Designing a minibinder against an actinomycete APT family kinase

The target, an aminoglycoside phosphotransferase (APT) family kinase protein from Actinomycetes: MAELVRELHDLTAASALAGSREVVCHNDLASRNTVYRDSGDGSYLPVAFIDWDLAGPGSRIHDVAYLCWQFVIGDPDRPDPITAGKQLRLICDAYGLSERTDLLPAIMACQDRNWRQIEASANAGDEVSQRLRDLGAVRTGQATYQWTATHQHEIERVLG

The starting binder, 76 residues long: MRRFMFFFRAETSKGKKIVLILIDGDGEVSPILSEGLDEAEKKELKEKIKEAIDSIDDDMTEEEYAEKFMEVVAKF

In silico complex, binder last:
């Protein structure tokens, strides 16, 4: 997936669609928004992204951080910090992200923005967001953020 | 009409092709390509995507749209 994200970013760089920003960001990268196809050797490879409602001009690291959040740190069976760092390194290597200093802060920004957005929408009367809050989504988002912050330096030592 | 983007990679006997297709609020198709299509192929792709759009009914999902567009691109 990370290689396909890099190809999207390179295609949109310096384009009118990116405006004055680096690239076009998808802003909602997840398996549910990815089309896979049989590669002919028994593996399924990502070949397309769908659901572009949130897309817009942005920075490369924003989509990379979102991907890391959705596929590594947001996993229900979240790995230990060393394993998480290795998985983030694999994503960064596949994308070609050499400057990684801001990656963990960008991931935490995604986590923080997500739970705050759920809370704000619920306060504004959105019934879906109210149900998510009632099921504990704000508390879970805050806890996941705190886990990431607590283990940030350990993860970063492995990430490189 | 809402603005839509589709981004996908197609592999052909001639090599990989990466395509971003923008459909604006007026229904205008603007294929953005990284490599592998010449100008005649880009024109044909635009025409075939417009044909595919004209055949879409109101109850198709975004996945079904993407699959239809990927079928079109795979022939190039």
């Amino acid at each position: 997936m990370a290689e396909l994200v890099r190809e999207l970013h390179d295609l949109t760089a310096a384009s009118a669609l990116a405006g004055s920003r680096e690239v076009v960001c998808h802003n909602d990268l997840a398996s549910r928004n990815t089309v896979y196809r049989d590669s002919g050797d028994g593996s399924y490879l990502p070949v397309a992204f769908i659901d572009w409602d949130l897309a817009g001009p942005g920075s490369r690291i924003h989509d990379v951080a979102y991907l890391c959040w959705q596929f590594v740190i947001g996993d229900p069976d979240r790995p230990d910090p060393i394993t998480a760092g290795k998985q983030l390194r694999l994503i960064c290597d596949a994308y070609g992200l050499s400057e990684r200093t801001d990656l963990l802060p960008a991931i935490m920004a995604c986590q923080d923005r997500n739970w705050r957005q759920i809370e704000a929408s619920a306060n504004a009367g959105d019934e879906v967001s109210q149900r998510l809050r009632d099921l504990g989504a704000v508390r879970t988002g805050q806890a996941t953020y705190q886990w990431t912050a607590t283990h940030q330096h350990e993860i970063e030592r492995v990430l490189g | 009409m809402r603005r839509f983007m589709f981004f996908f990679r197609a592999e052909t006997s001639k090599g990989k092709k990466i395509v971003l297709i923008l459909i604006d609020g007026d229904g205008e198709v603007s294929p953005i390509l990284s490599e592998g299509l010449d100008e005649a192929e880009k024109k044909e792709l635009k025409e075939k995507i417009k044909e595919a759009i004209d055949s879409i009914d109101d109850d198709m999902t975004e996945e079904e749209y993407a699959e239809k567009f990927m079928e079109v691109v795979a022939k190039f």

The site combines a helical face of the target (Leu4, Glu7, Leu8, Leu11) with an exposed strand (Val47 to Phe49) and the loop after it (Ile50 to Trp52). The binder's first strand pairs with that strand through backbone hydrogen bonds from Phe7 and Arg9, while its second helix lies near the target's Val35 and Asp51. All structures and binding outcomes here come from computation, and none from measurement. Substitutions are always in the binder, and each mutant is built on and compared with the incumbent, the best design so far.

1. I32L with E67P ranks worse than the starting design. Binder Ile32, in the third strand, has no steady target contact, and Glu67 only grazes the target's Arg37. The mutant has no reliable pose to inspect. Proline lacks a backbone NH and may disrupt the second helix, a likelier cause than exchanging isoleucine for its isomer.

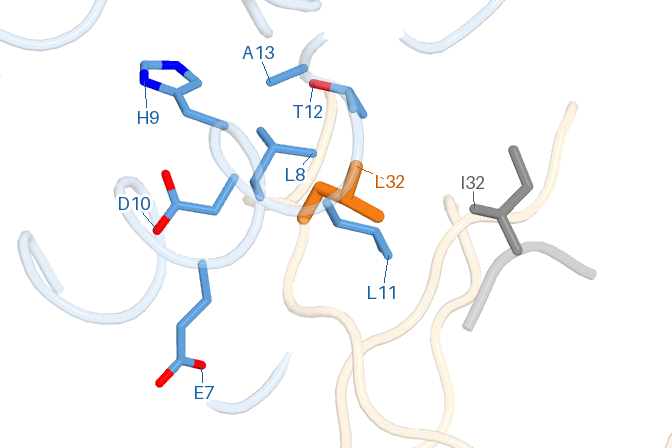
I32L laid onto the earlier pose near target Leu8, Leu11 and Thr12, with the old side chain gray, the new one orange and target residues blue. Throughout, dashed lines are the polar contacts of just the one model drawn; the description keeps to bonds found in a majority of the models.

2. F7W, F8E and E62D together underperform in silico, and the model cannot place the binder with confidence. In the incumbent, Phe7 nestles among the target's Leu4, Glu7, Leu8, Leu11, Phe49 and Trp52, a mostly hydrophobic pocket that tryptophan may overfill. Glu8 puts a charge where phenylalanine covered target Ala48, and Asp62 has less reach than the glutamate that hydrogen bonds to target Asp51's backbone. Any of these could contribute.

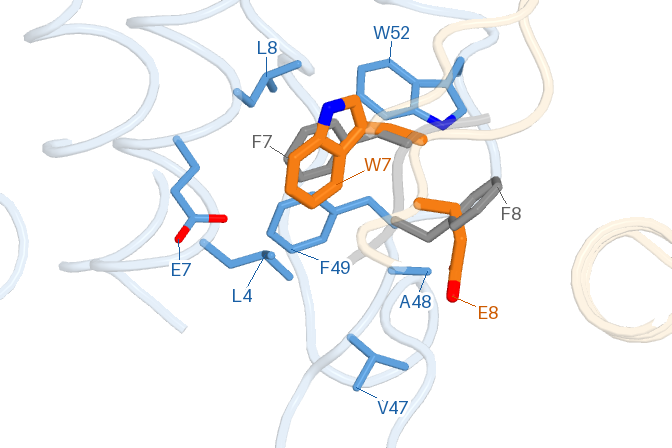
F7W and F8E with target Leu4, Leu8, Ala48, Phe49 and Trp52.

3. With F7V and I32Y, computed binding goes down. No dependable pose emerges. Valine suits a strand but is probably too small to span the pocket that binder Phe7 fills. Tyr32 replaces a residue with no stable contact, and its share is unknown.

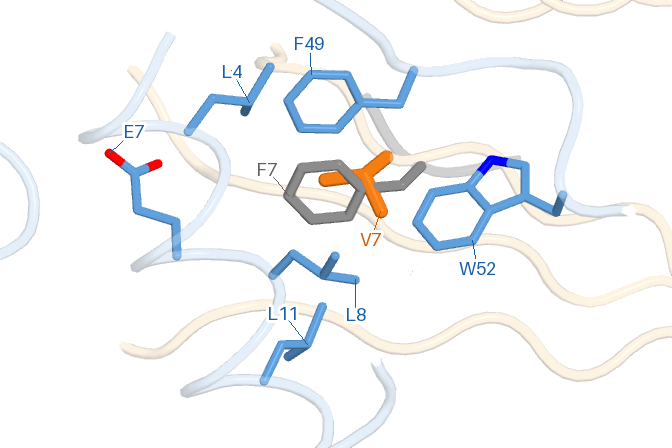
F7V among target Leu4, Leu8, Leu11, Phe49 and Trp52.

4. The pair M5A and L20P is inferior by the score, with no convincing docked structure. Binder Met5 rests on target Trp52 and hydrogen bonds to it through the backbone; alanine would give up most of that packing. Leu20 only brushes the target, but proline there could break the binder's second strand.

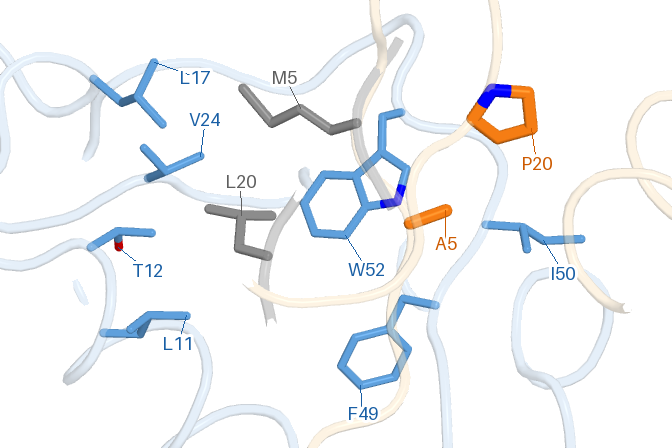
M5A and L20P laid onto the earlier pose, near target Leu11, Leu17 and Trp52.

5. I32W plus E63K outperforms the starting design in silico and becomes the incumbent. The large ring of Trp32 reaches target Ser15 and Leu17, where isoleucine held nothing. Lys63 packs on target Val35, whereas glutamate just skimmed Ile50. Binder Glu62 also ceases to sit close to target Asp53. Extra packing and less negative charge near an acidic loop could both help.

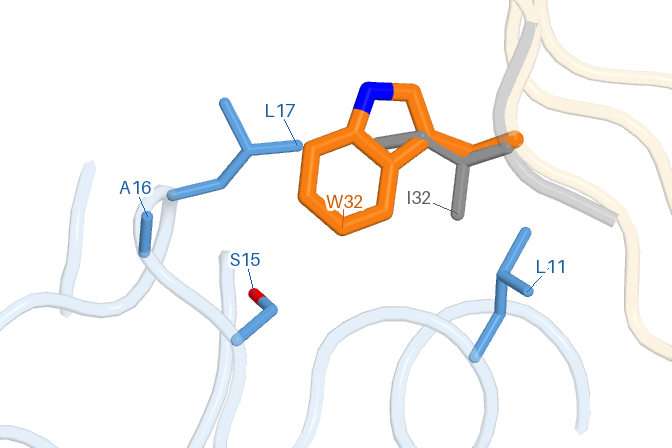
I32W beside target Leu11, Ser15 and Leu17.

6. F7Y, R9M and E62D rank far worse, and the pose becomes uncertain. Tyrosine would bring a hydroxyl into Phe7's greasy pocket. Methionine cannot reproduce the salt bridge from binder Arg9 to target Glu7, and Asp62 again shortens the side chain that reaches target Asp51. The damage cannot be assigned to one substitution.

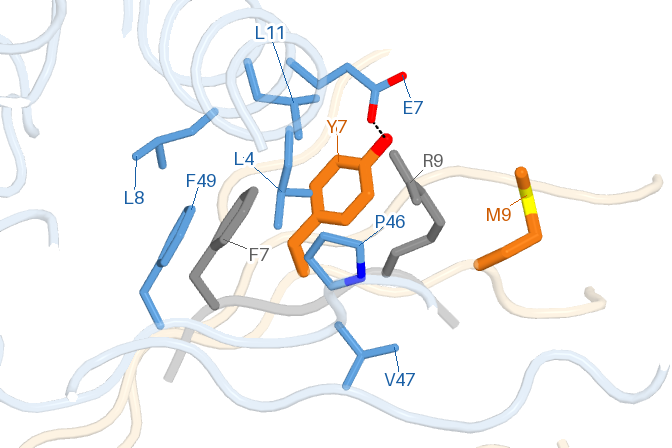
F7Y and R9M with target Leu4, Glu7, Val47 and Phe49.

7. The combination I18V, L20D and E62D is predicted to be harmful. Val18 loses isoleucine's packing on target Glu7, and Asp20 places a negative charge next to that same glutamate. Asp62 still touches target Ile50 but trades the hydrogen bond to Asp51 for a like-charge encounter with it. The binder shifts, gaining contacts at Phe7 and Asp24 while Trp32 leaves target Leu17 and Lys63 leaves Val35. Repulsion at two acidic spots is a plausible explanation.

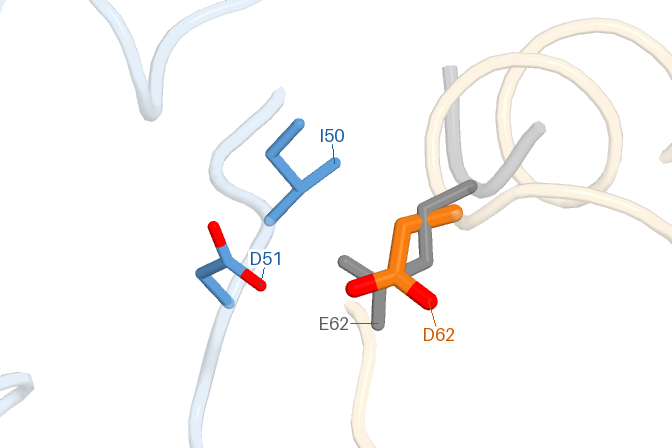
E62D next to target Ile50 and Asp51.

8. Computed binding goes up with F6L, A10E, I18L and E62Q, and all four are carried forward. Glu10 forms a salt bridge with target Arg37, where alanine had no lasting contact. Gln62 keeps glutamate's packing on target Ile50 and its hydrogen bond to the Asp51 backbone, without bringing a charge to the acidic loop. Leu18 still packs on target Glu7, and Leu6, like the phenylalanine before it, touches only lightly. Binder Phe7 and Leu33 pick up target Leu11, and Leu20 picks up Trp52. Better charge matching is a reasonable reading, though no substitution is isolated.

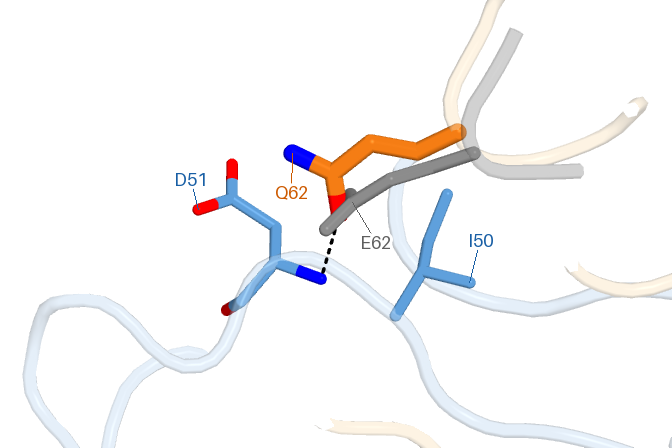
E62Q next to target Ile50 and Asp51.

9. F7M with L33F underperforms badly in silico, leaving no trustworthy pose. Methionine is hydrophobic, but its flexible chain may be a poor stand-in for a flat ring in the pocket. Binder Leu33 already lies against target Leu11, Thr12, Ser15 and Leu17, so phenylalanine may crowd that surface.

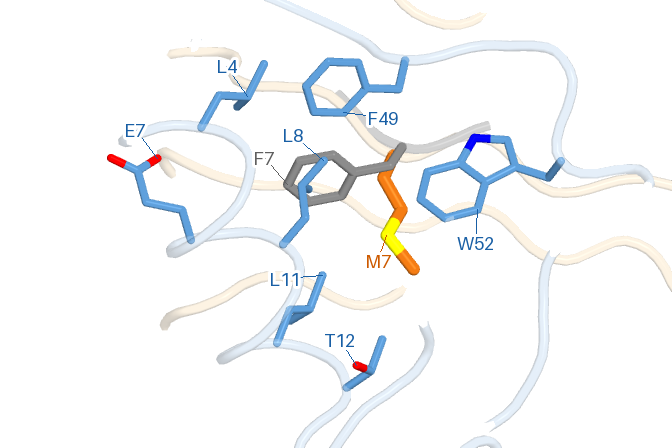
F7M among target Leu4, Leu8, Leu11, Phe49 and Trp52.

10. F8L and W32L are predicted to be helpful, giving a new incumbent. Leu8 only grazes target Val47 and Ala48, where phenylalanine packed on Ala48. Binder Trp32 has by now lost its steady target contact, and leucine makes none either. The contacts do not explain the gain, but neither aromatic ring appears necessary in this background.

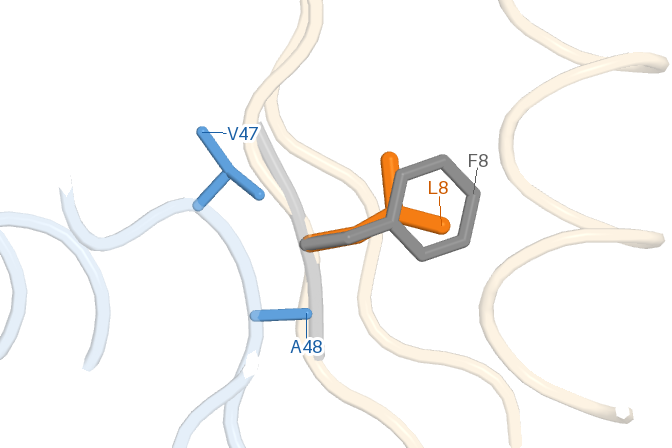
F8L beside target Val47 and Ala48.

11. M5L with L18S is far inferior by the score. Binder Leu5 retains methionine's packing and backbone hydrogen bond with target Trp52. Ser18 replaces packing on target Glu7 with a hydrogen bond; elsewhere, binder Arg9 gains packing on Glu7 and Lys63 loses target Ile50. These changes look modest for so large a drop. Perhaps an exposed hydrogen bond, competing with water, cannot make up for leucine's nonpolar bulk.

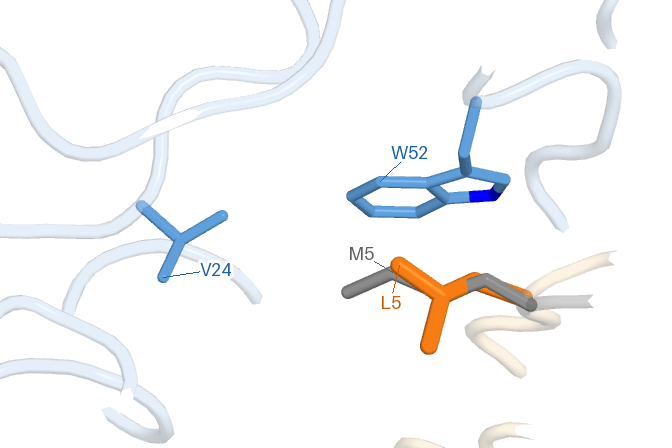
M5L near target Val24 and Trp52.

12. With L6E and L18I, computed binding falls sharply and no pose is credible. Binder Leu6 lies loosely along target Ala48 to Trp52, so glutamate would put a charge against a largely nonpolar stretch near Asp51. That seems the likelier problem, since isoleucine at 18 packed on target Glu7 in earlier designs.

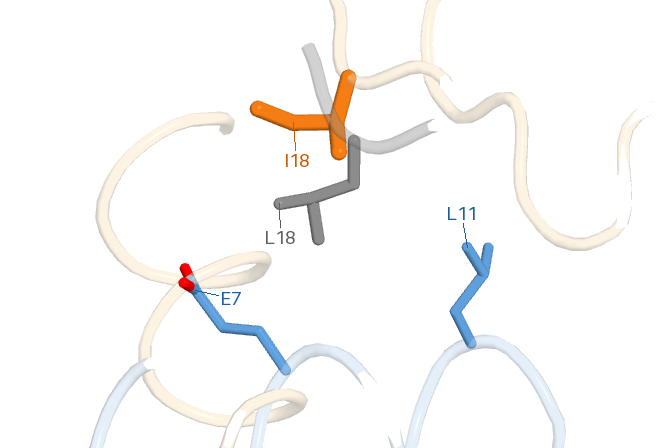
L18I laid onto the earlier pose, near target Glu7 and Leu11.

13. L8M, L33H, K63S and M70F together rank much worse. Met8 touches as lightly as leucine did. The more polar His33 keeps target Leu11 and Leu17 but loses Thr12, Ser63 is too short to keep lysine's packing on target Ile50, and binder Pro31 comes off Leu17. Phe70 extends methionine's contact with target Val47 to Arg37 and Ala48, yet this broader contact does not rescue the mutant. The lost packing may matter more, or the ring may fit poorly.

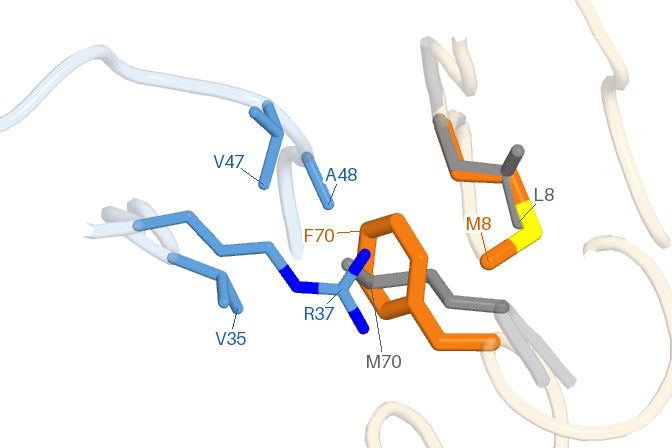
M70F and L8M with target Val35, Arg37, Val47 and Ala48.

14. L33A, E35K and M70L are superior by the score and are kept. Ala33 holds target Leu11 but gives up Thr12 and Leu17. Lys35, like glutamate, only brushes Leu11, and Leu70 preserves methionine's packing on target Val47. Elsewhere binder Leu6 gains packing on target Ile50, Lys16 on Glu7 and Leu32 on Leu17, while Met5's backbone hydrogen bond and Pro31's contact disappear. A smaller residue at 33 may let its neighbors settle closer, and the charge reversal may suit an acidic target.

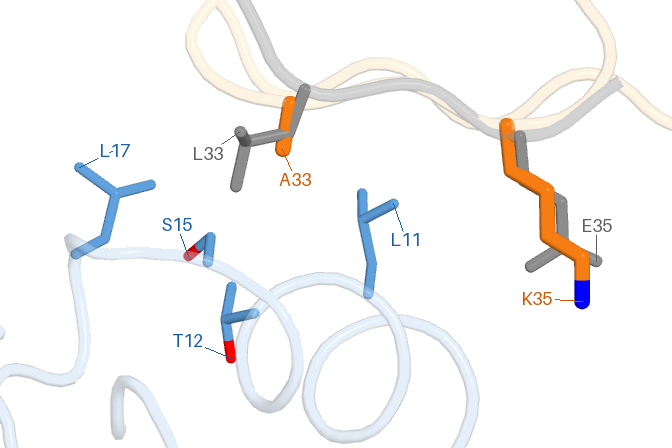
L33A and E35K near target Leu11, Thr12, Ser15 and Leu17.

15. The set K16L, K35M and L70Q is predicted to be very harmful. The pose shifts, and none of the new side chains keeps a steady target contact. Leu16 forfeits lysine's packing and salt bridge with target Glu7, Met35 removes another positive charge, and polar Gln70 abandons target Val47. Losing holds on both the helix and the strand probably explains the drop.

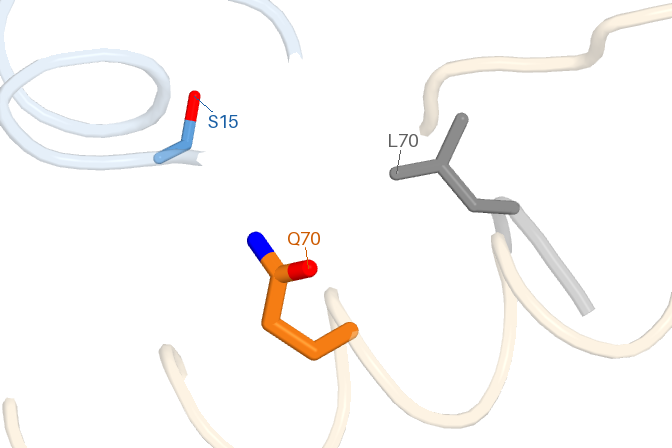
L70Q with the old binder laid onto the new pose, near target Ser15.

16. L32Q with Q62I underperforms in silico. Gln32 still packs on target Leu17, though a polar amide is a less natural partner for it. Ile62 keeps target Ile50 but cannot make glutamine's hydrogen bond to the Asp51 backbone. Binder Met5 regains its hydrogen bond to target Trp52, apparently without compensating.

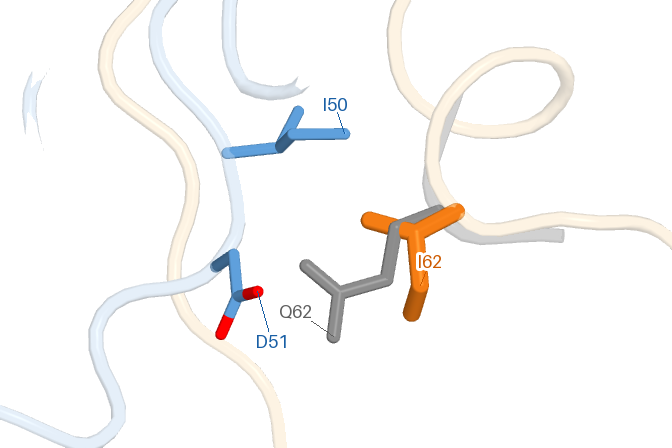
Q62I next to target Ile50 and Asp51.

The best design overall is mutant 14, which ranks far better than the start and has a confidently predicted interface. It carries F6L, F8L, A10E, I18L, I32L, L33A, E35K, E62Q, E63K and M70L.

Its sequence: MRRFMLFLREETSKGKKLVLILIDGDGEVSPLASKGLDEAEKKELKEKIKEAIDSIDDDMTQKEYAEKFLEVVAKF

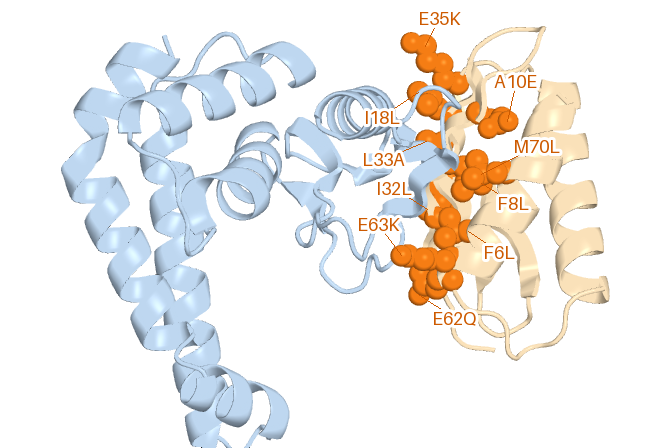
The final complex, with the target pale blue, the binder pale orange and side chains that differ from the start as orange spheres.

The predictions favor a binder whose first strand pairs with target Val47 and Phe49 and sets Phe7 into the hydrophobic pocket. Every mutant replacing that phenylalanine ranks worse, though each carries other substitutions too. They also favor complementary charges: binder Arg9 and Lys16 against target Glu7, and binder Glu10 against target Arg37. Position 62 seems best served by a long, neutral hydrogen bonder such as glutamine, reaching the target's Asp51 backbone.

Around those anchors, the model prefers moderate nonpolar side chains: Met5 and Leu20 on target Trp52, Leu6 on Ile50, Leu18 against Glu7, Leu32 on Leu17, a small Ala33 on Leu11, and Leu70 on Val47. The long chain of binder Lys63 covers target Val35 and Ile50. The predicted results argue against prolines within strands or helices, acidic residues beside target Glu7 or Asp51, and short or polar replacements for the side chains that supply this packing.